The target is an RNA polymerase alpha subunit C-terminal domain-containing protein from Roseivirga.

Target sequence: MIDDIFFKRFTMEELTKLKSYIERIKTQRESKLPTEIKESDVSIRCKDFLLGLEIDSWPQLEDFSENEIKKAKNMGTKIFREISKELRKRGLKLKIEG

Starting minibinder: SYEELQKAVDEFMKASPEEQQKLMPRLVELIKKQLKENPELVDALSYLVIFEEAIKNAQTPIQKANVILQNDIVIDLLMKLLEEMMQ

Predicted starting complex, target first:
Amino acid sequence: MIDDIFFKRFTMEELTKLKSYIERIKTQRESKLPTEIKESDVSIRCKDFLLGLEIDSWPQLEDFSENEIKKAKNMGTKIFREISKELRKRGLKLKIEG
Amino acid sequence: SYEELQKAVDEFMKASPEEQQKLMPRLVELIKKQLKENPELVDALSYLVIFEEAIKNAQTPIQKANVILQNDIVIDLLMKLLEEMMQ
């Protein structure tokens, strides 16, 4: 009951603080991107995915297989297509499943 | 689920302002489930810290990447919701 009232009664000041915090998180993630990834011509979500993989460069993706990468359920076909295209441009390949 | 939240925000963004008022309670409830509830009327920033803790708690790089993607979706939807509420 109190939780429902709390969410329905956010003040403008509270909403402004929440918006600022969200913007700070986005900025902090961008600042953590390795230079090679940051300068790549891929979407922000693709860059965030690569940040989560903890890679510093595109060649490091060769340590991952297609099956492993596709376990990321929120990826969808768009991010995988971006990754595939960038690897092809660089002459790189995902790890072979054996 | 994050898919349920995404659908709810899509419906909200397409709705008229009058319908948005009717959809808000459900959207707020879904946001609370994702952010783990805090019953006090205090610093709303604590809800966003909960998302960052989920990222830190991921066990593998693939899990971490998936959590970040899910967080990006929620953040984009929250920003749109906040912009509409602050008009």

Every structure and binding outcome here is predicted by computation, not measured.

Problem. Would you expect the binder swaps Ile62 to Glu, Leu69 to Glu and Asp72 to Met to help it engage the target?

Solution. No, they should greatly hinder engagement, and no reliable complex emerges. All lie in helix 4. Ile62 and Leu69 cover greasy target residues, including Leu53 and Phe49 respectively, while Asp72 pairs with the target's Arg29. Burying charges and losing a salt bridge could both cost. The starting design remains the parent sequence, the best so far.

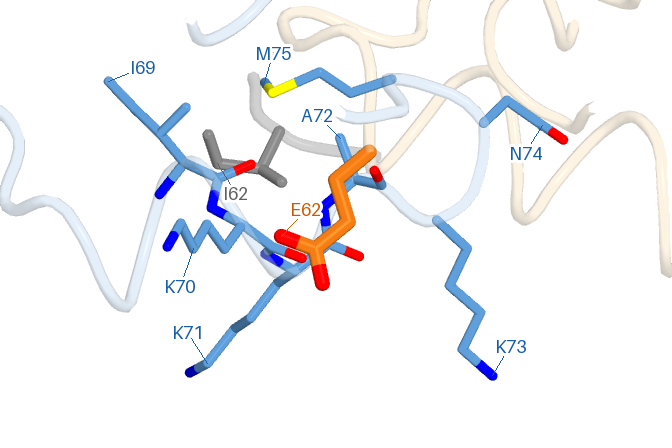
Ile62 to Glu, overlaid on the earlier pose near target Ile69 and Ala72, with the old side chain gray, the new orange and target residues blue. The close-ups each come from a single predicted structure, whose polar contacts are dashed; the text counts only contacts that most of the models share.

Problem. Would Leu45 to Met with Ala65 to Val hurt how this binder sticks?

Solution. Yes, it is predicted to hurt badly, leaving no dependable pose. Leu45, in helix 3, touches the target's Tyr21. Ala65, in helix 4, nestles against the target's Phe49, Gly52 and Leu53, where a branched side chain may not fit. Both swaps are dropped.

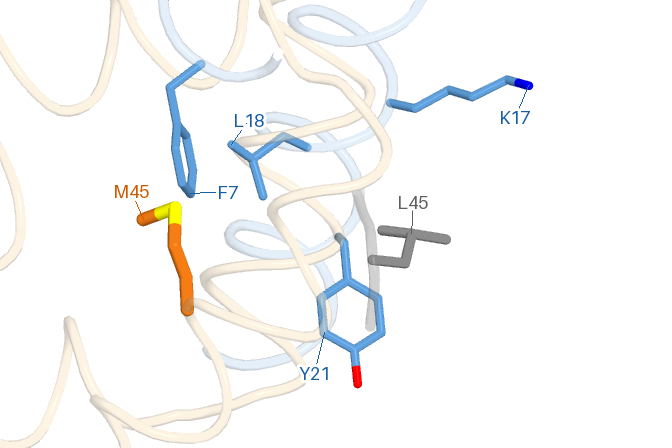
Leu45 to Met, overlaid on the earlier pose near target Leu18 and Tyr21.

Problem. Is the variant with Asn38 to His, Lys64 to Arg and Ile68 to Ala a weaker or stronger partner?

Solution. Neither, by prediction. Loop residue His38 newly reaches the target's Ile2 and Asp3. Arg64 keeps the salt bridge to target Glu54 and adds a hydrogen bond to the backbone of target Gly52, but Ala68 only grazes target Asp48. Gains and losses may cancel as the pose shifts. The parent sequence stays.

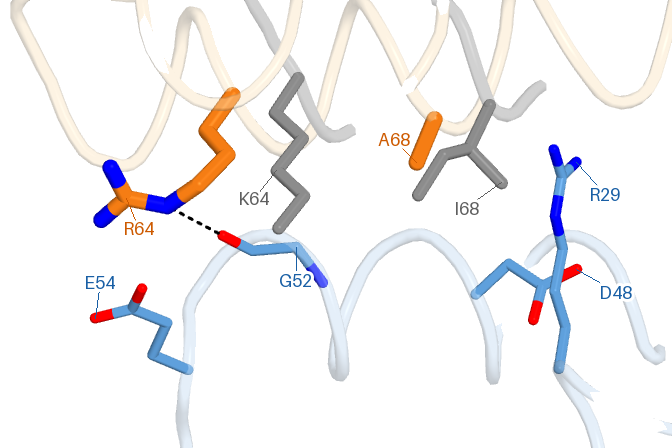
Lys64 to Arg and Ile68 to Ala, with target Asp48, Gly52 and Glu54.

Problem. Can I order Leu48 to Met with Asn66 to Glu without worrying about losing binding?

Solution. Yes, predicted binding improves. The binder shifts, and position 48 in helix 3 trades the target's Ile25 for Tyr21, whose ring suits a flexible methionine. Glu66 keeps a hydrogen bond to the backbone of target Lys73 but loses those to target Asn74, which binder Gln70 now engages. Neither swap can take sole credit, and both enter the parent sequence.

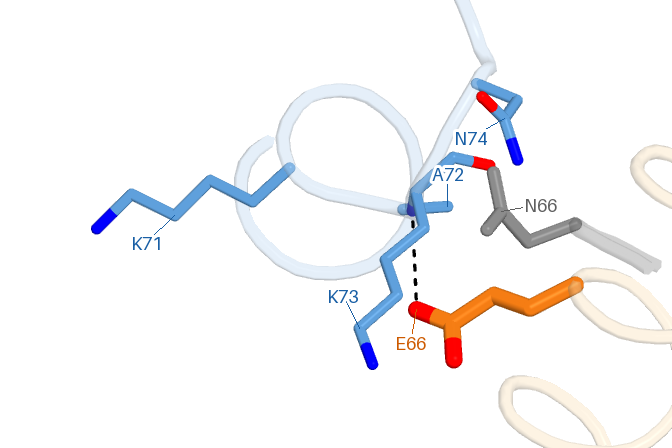
Asn66 to Glu, with target Ala72, Lys73 and Asn74.

Problem. Would you expect Leu82 to Tyr with Glu83 to Asp to help engagement?

Solution. No, predicted engagement is about unchanged. Near the end of helix 4, Tyr82 stays against the target's Lys19 and exchanges target Leu18 for Leu15. The shorter Asp83 loses the salt bridge to that lysine, suggesting it is dispensable. Neither swap is kept.

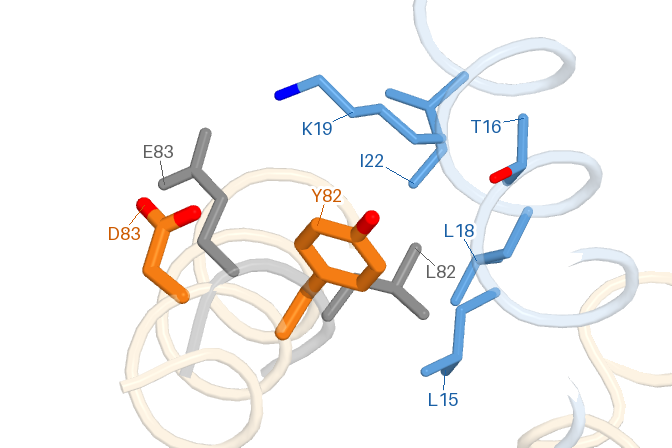
Leu82 to Tyr and Glu83 to Asp, with target Leu15, Leu18 and Lys19.

Problem. Would Leu35 to Val with Ile62 to Glu hurt binding?

Solution. Yes, the predicted damage is severe, with no trustworthy pose. Leu35, in helix 2, touches the target's Phe10, and Ile62 meets its Leu53, Phe64 and Glu68. Glutamate at 62 would face both greasy residues and a like charge, making it the likelier culprit. The parent sequence stands.

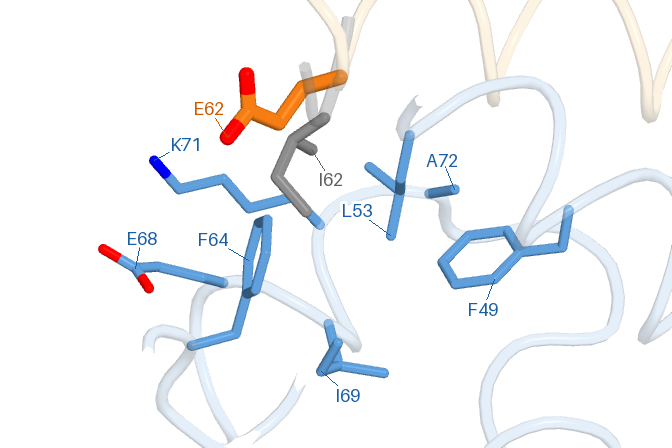
Ile62 to Glu, with target Leu53, Phe64 and Glu68.

Problem. Do Val42 to Ile, Glu66 to Asn and Asp72 to Asn make a weaker or stronger partner?

Solution. Apparently neither, in the model. Position 42 stays off the target, and Asn66 hydrogen-bonds to the backbone of target Lys71 and Lys73. Asp72 pairs with target Arg29 but sits near the like-charged target Asp48, whereas neutral Asn72 hydrogen-bonds to both, perhaps an even trade. None is carried forward.

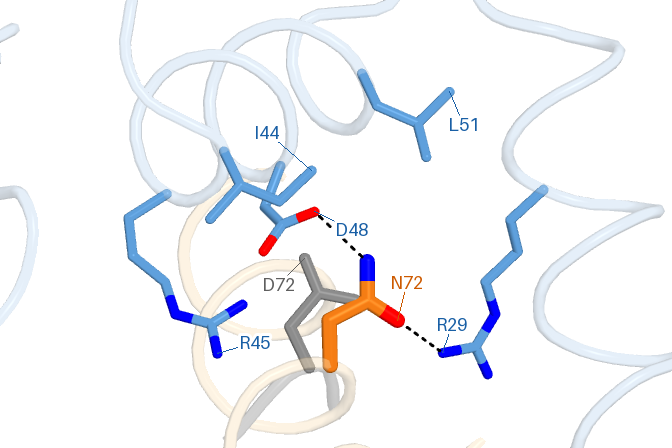
Asp72 to Asn, with target Arg29, Arg45 and Asp48.

Problem. Can I order Leu5 to Arg, Leu35 to Phe and Ala65 to Leu without risking binding?

Solution. No, predicted binding drops steeply, and the complex cannot be placed reliably. Leu5, in helix 1, and Leu35 both touch the target's Phe10, where charge or bulk may be unwelcome. Leucine at 65 could crowd target Gly52, as valine may have. All are discarded.

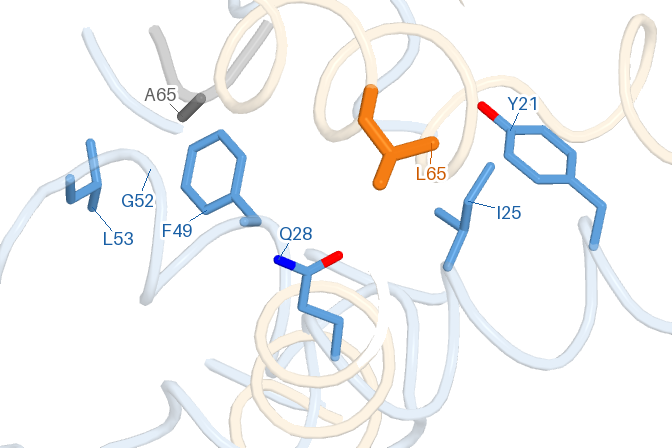
Ala65 to Leu, overlaid on the earlier pose near target Phe49, Gly52 and Leu53.

Problem. Would you expect Leu69 to Glu with Asn71 to Phe to help engagement?

Solution. No, they should hinder it greatly, and no credible pose remains. Leu69 gives up a nonpolar fit against the target's Phe49 and Ile79, and phenylalanine cannot replace Asn71's hydrogen bond to target Arg29. Either could matter, and the parent sequence stays.

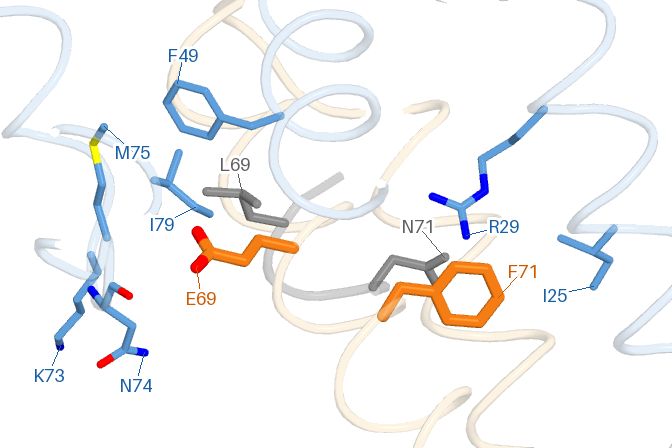
Leu69 to Glu and Asn71 to Phe, with target Arg29, Phe49 and Ile79.

Problem. Would Met48 to Leu, Leu69 to Phe and Gln70 to Asn hurt binding?

Solution. Yes, they are predicted to hurt greatly, leaving the pose unresolved. The starting design tolerates Leu48, so suspicion falls on the others. Phe69 may be too bulky between the target's Arg45 and Phe49, and Asn70 too short to reach its Asn74. None is kept.

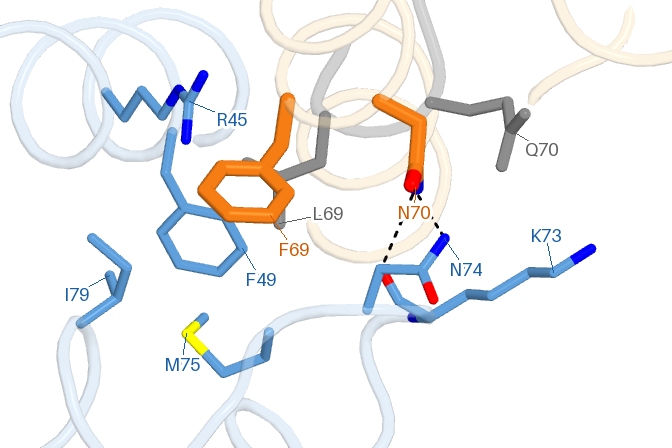
Leu69 to Phe and Gln70 to Asn, with target Arg45, Phe49 and Asn74.

Problem. Is the variant with Gln20 to Leu, Gln34 to Tyr and Met79 to Phe a weaker or stronger partner?

Solution. Far weaker, the prediction suggests, with no settled pose. In helix 2, Gln20 only brushes the target, while Gln34 hydrogen-bonds to its Arg9. Met79, in helix 4, lies along target Lys19, Ile22 and Glu23, where a rigid ring may fit poorly. The parent sequence is unchanged.

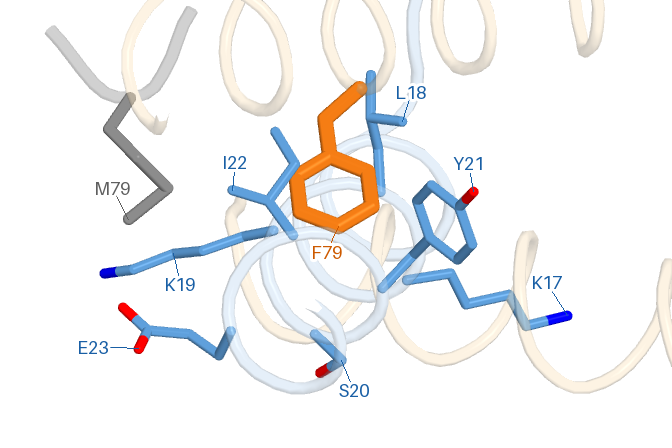
Met79 to Phe, overlaid on the earlier pose near target Lys19, Ile22 and Glu23.

Problem. Can I order Glu40 to Asn, Glu66 to Asn and Asn71 to Glu without losing binding?

Solution. Yes, binding is expected to improve. Loop position 40 makes no lasting contact either way, and Asn66 retains only the target's Ala72. Glu71 turns a hydrogen bond with target Arg29 into a salt bridge, a plausible but unisolated source of the gain. The shifted pose also brings binder Leu41 and Leu45 onto target Leu18. All three swaps join the parent sequence.

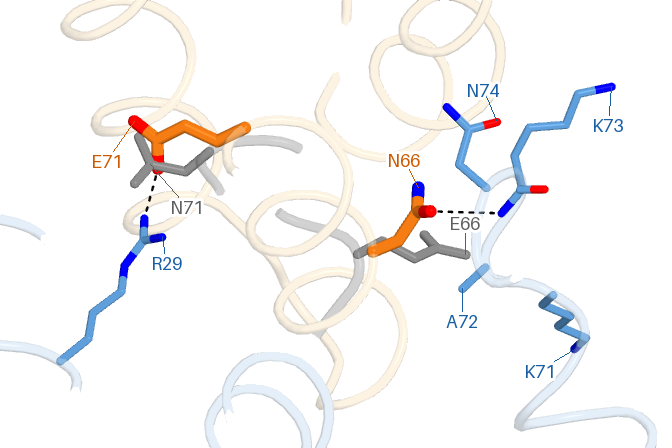
Glu66 to Asn and Asn71 to Glu, with target Arg29, Ala72 and Lys73.

Problem. Would you expect Ile68 to Val with Leu69 to Glu to help engagement?

Solution. No, they should hinder it. Val68 still touches the target's Asp48, but Glu69 loses target Arg45, Phe49 and Met75, keeping only Ile79. Its charge finds no partner to repay the lost packing, which may explain the decline. Both are dropped.

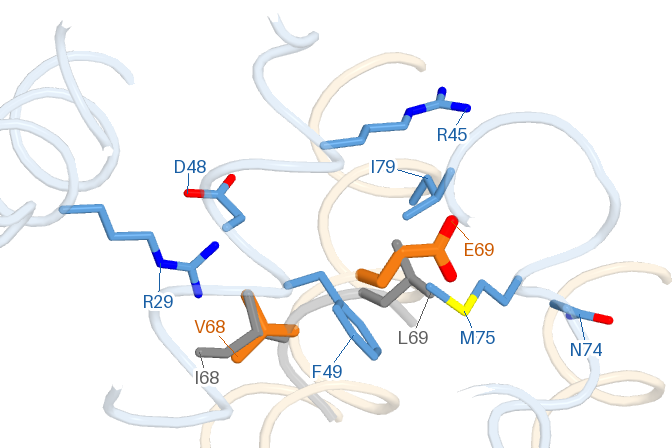
Leu69 to Glu and Ile68 to Val, with target Arg45, Asp48, Phe49 and Ile79.

Problem. Would Ala65 to Ser with Leu69 to Glu hurt binding?

Solution. Yes, it is predicted to hurt. Ser65 hydrogen-bonds to the backbone of the target's Phe49 and Leu53, and Glu69 now pairs with target Arg45 while leaving Phe49 and Met75. The new polar bonds apparently fail to offset the lost nonpolar contact. The parent sequence stands.

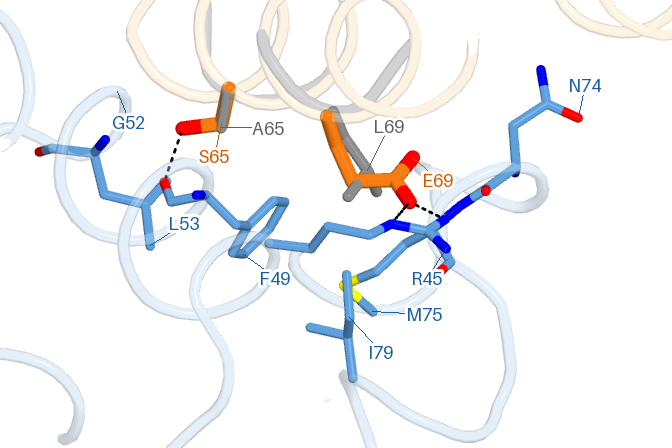
Leu69 to Glu and Ala65 to Ser, with target Arg45, Phe49 and Leu53.

Problem. Does Leu69 to Glu with Asp72 to Asn make a weaker or stronger partner?

Solution. Stronger, by prediction. Glu69 again trades the target's Phe49 and Met75 for a salt bridge to Arg45. Asn72 gives up its own salt bridge but hydrogen-bonds to target Arg29 and Asp48. Neither swap brings a gain in its earlier combinations, so they may cooperate: neutralizing 72 could make room for a nearby negative charge, with Glu71 already serving Arg29. Both enter the parent sequence.

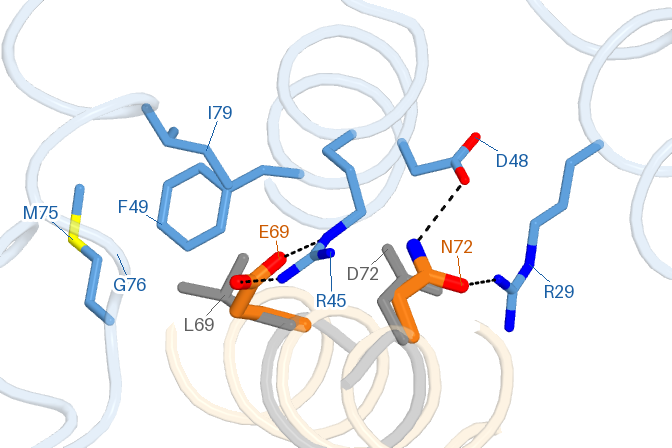
Leu69 to Glu and Asp72 to Asn, with target Arg29, Arg45 and Asp48.

Problem. Can I order Glu69 to Arg with Met79 to Ser without risking binding?

Solution. No, predicted binding falls sharply. Arg69 reaches the backbone of the target's Lys73 and Asn74 but forfeits the bridge to its Arg45. Ser79 hydrogen-bonds to target Lys26 but abandons Lys19 and Ile22. Those losses probably outweigh the new bonds, and neither swap is kept.

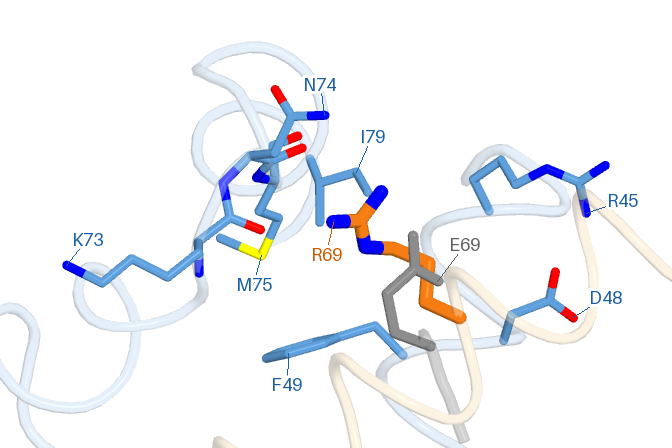
Glu69 to Arg, with target Arg45, Lys73 and Asn74.

Problem. Would you expect Glu29 to Leu with Glu37 to Asp to help engagement?

Solution. No, they are predicted to hinder it. Neither helix 2 position holds a steady contact with the target before or after, so the contacts do not explain this result. The parent sequence stays.

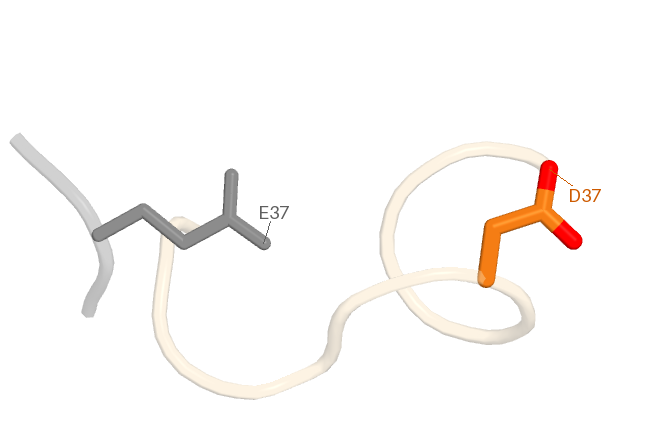
Glu37 to Asp, with the old binder overlaid on the new pose and no target residue close enough to draw.

Problem. Would Pro39 to Asp with Glu84 to Asp hurt binding?

Solution. No, the model shows no real effect. Loop position 39 loses touch with the target's Phe6 and Phe10, suggesting those contacts are peripheral, and position 84 stays clear of the target. Neither swap is kept.

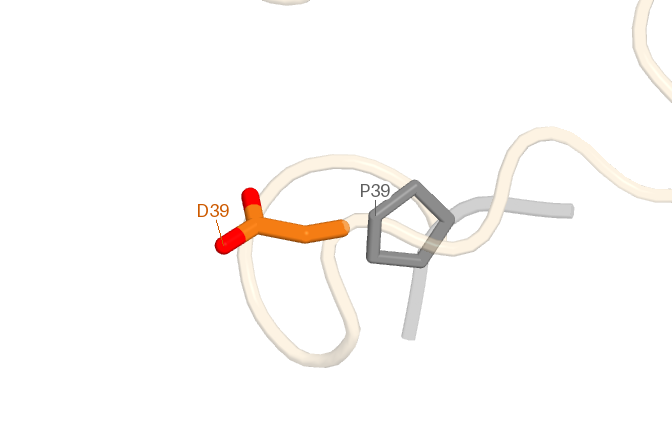
Pro39 to Asp, with the old binder overlaid on the new pose and no target residue close enough to draw.

The best design comes from the round pairing Glu69 with Asn72, and also carries Asn40, Met48 and Glu71. It is predicted to bind far better than the start, with a confidently modelled interface.

Final sequence: SYEELQKAVDEFMKASPEEQQKLMPRLVELIKKQLKENPNLVDALSYMVIFEEAIKNAQTPIQKANVIEQENIVIDLLMKLLEEMMQ

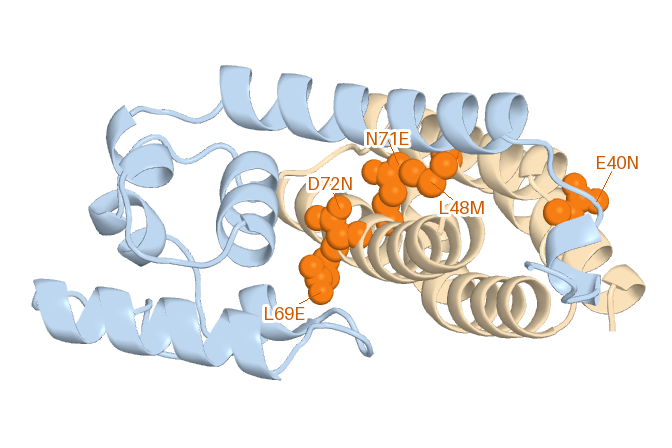
The final complex, with the target pale blue, the binder pale orange and side chains that differ from the start as orange spheres.

The predictions favor a binder whose helix 4 joins two nonpolar patches across a charged center. One patch takes hydrophobic Ile62 and small Ala65 against the target's Phe49, Gly52, Leu53 and Phe64. The other takes Leu41, Leu45 and Met48 from helix 3, plus Met79, Leu82 and Met86, along the target helix bearing Leu15, Leu18, Tyr21 and Ile22. Between them, the target's Arg45 pairs with binder Glu69 and Asp76, and its Arg29 with binder Glu52 and Glu71, while neutral Asn72 suits the spot beside target Asp48.

Although no round isolates a single swap, the predictions argue against glutamate at 62, anything larger than alanine at 65, phenylalanine or arginine at 69, and phenylalanine or serine at 79. They favor Glu69 only in the company of Asn72 and Glu71.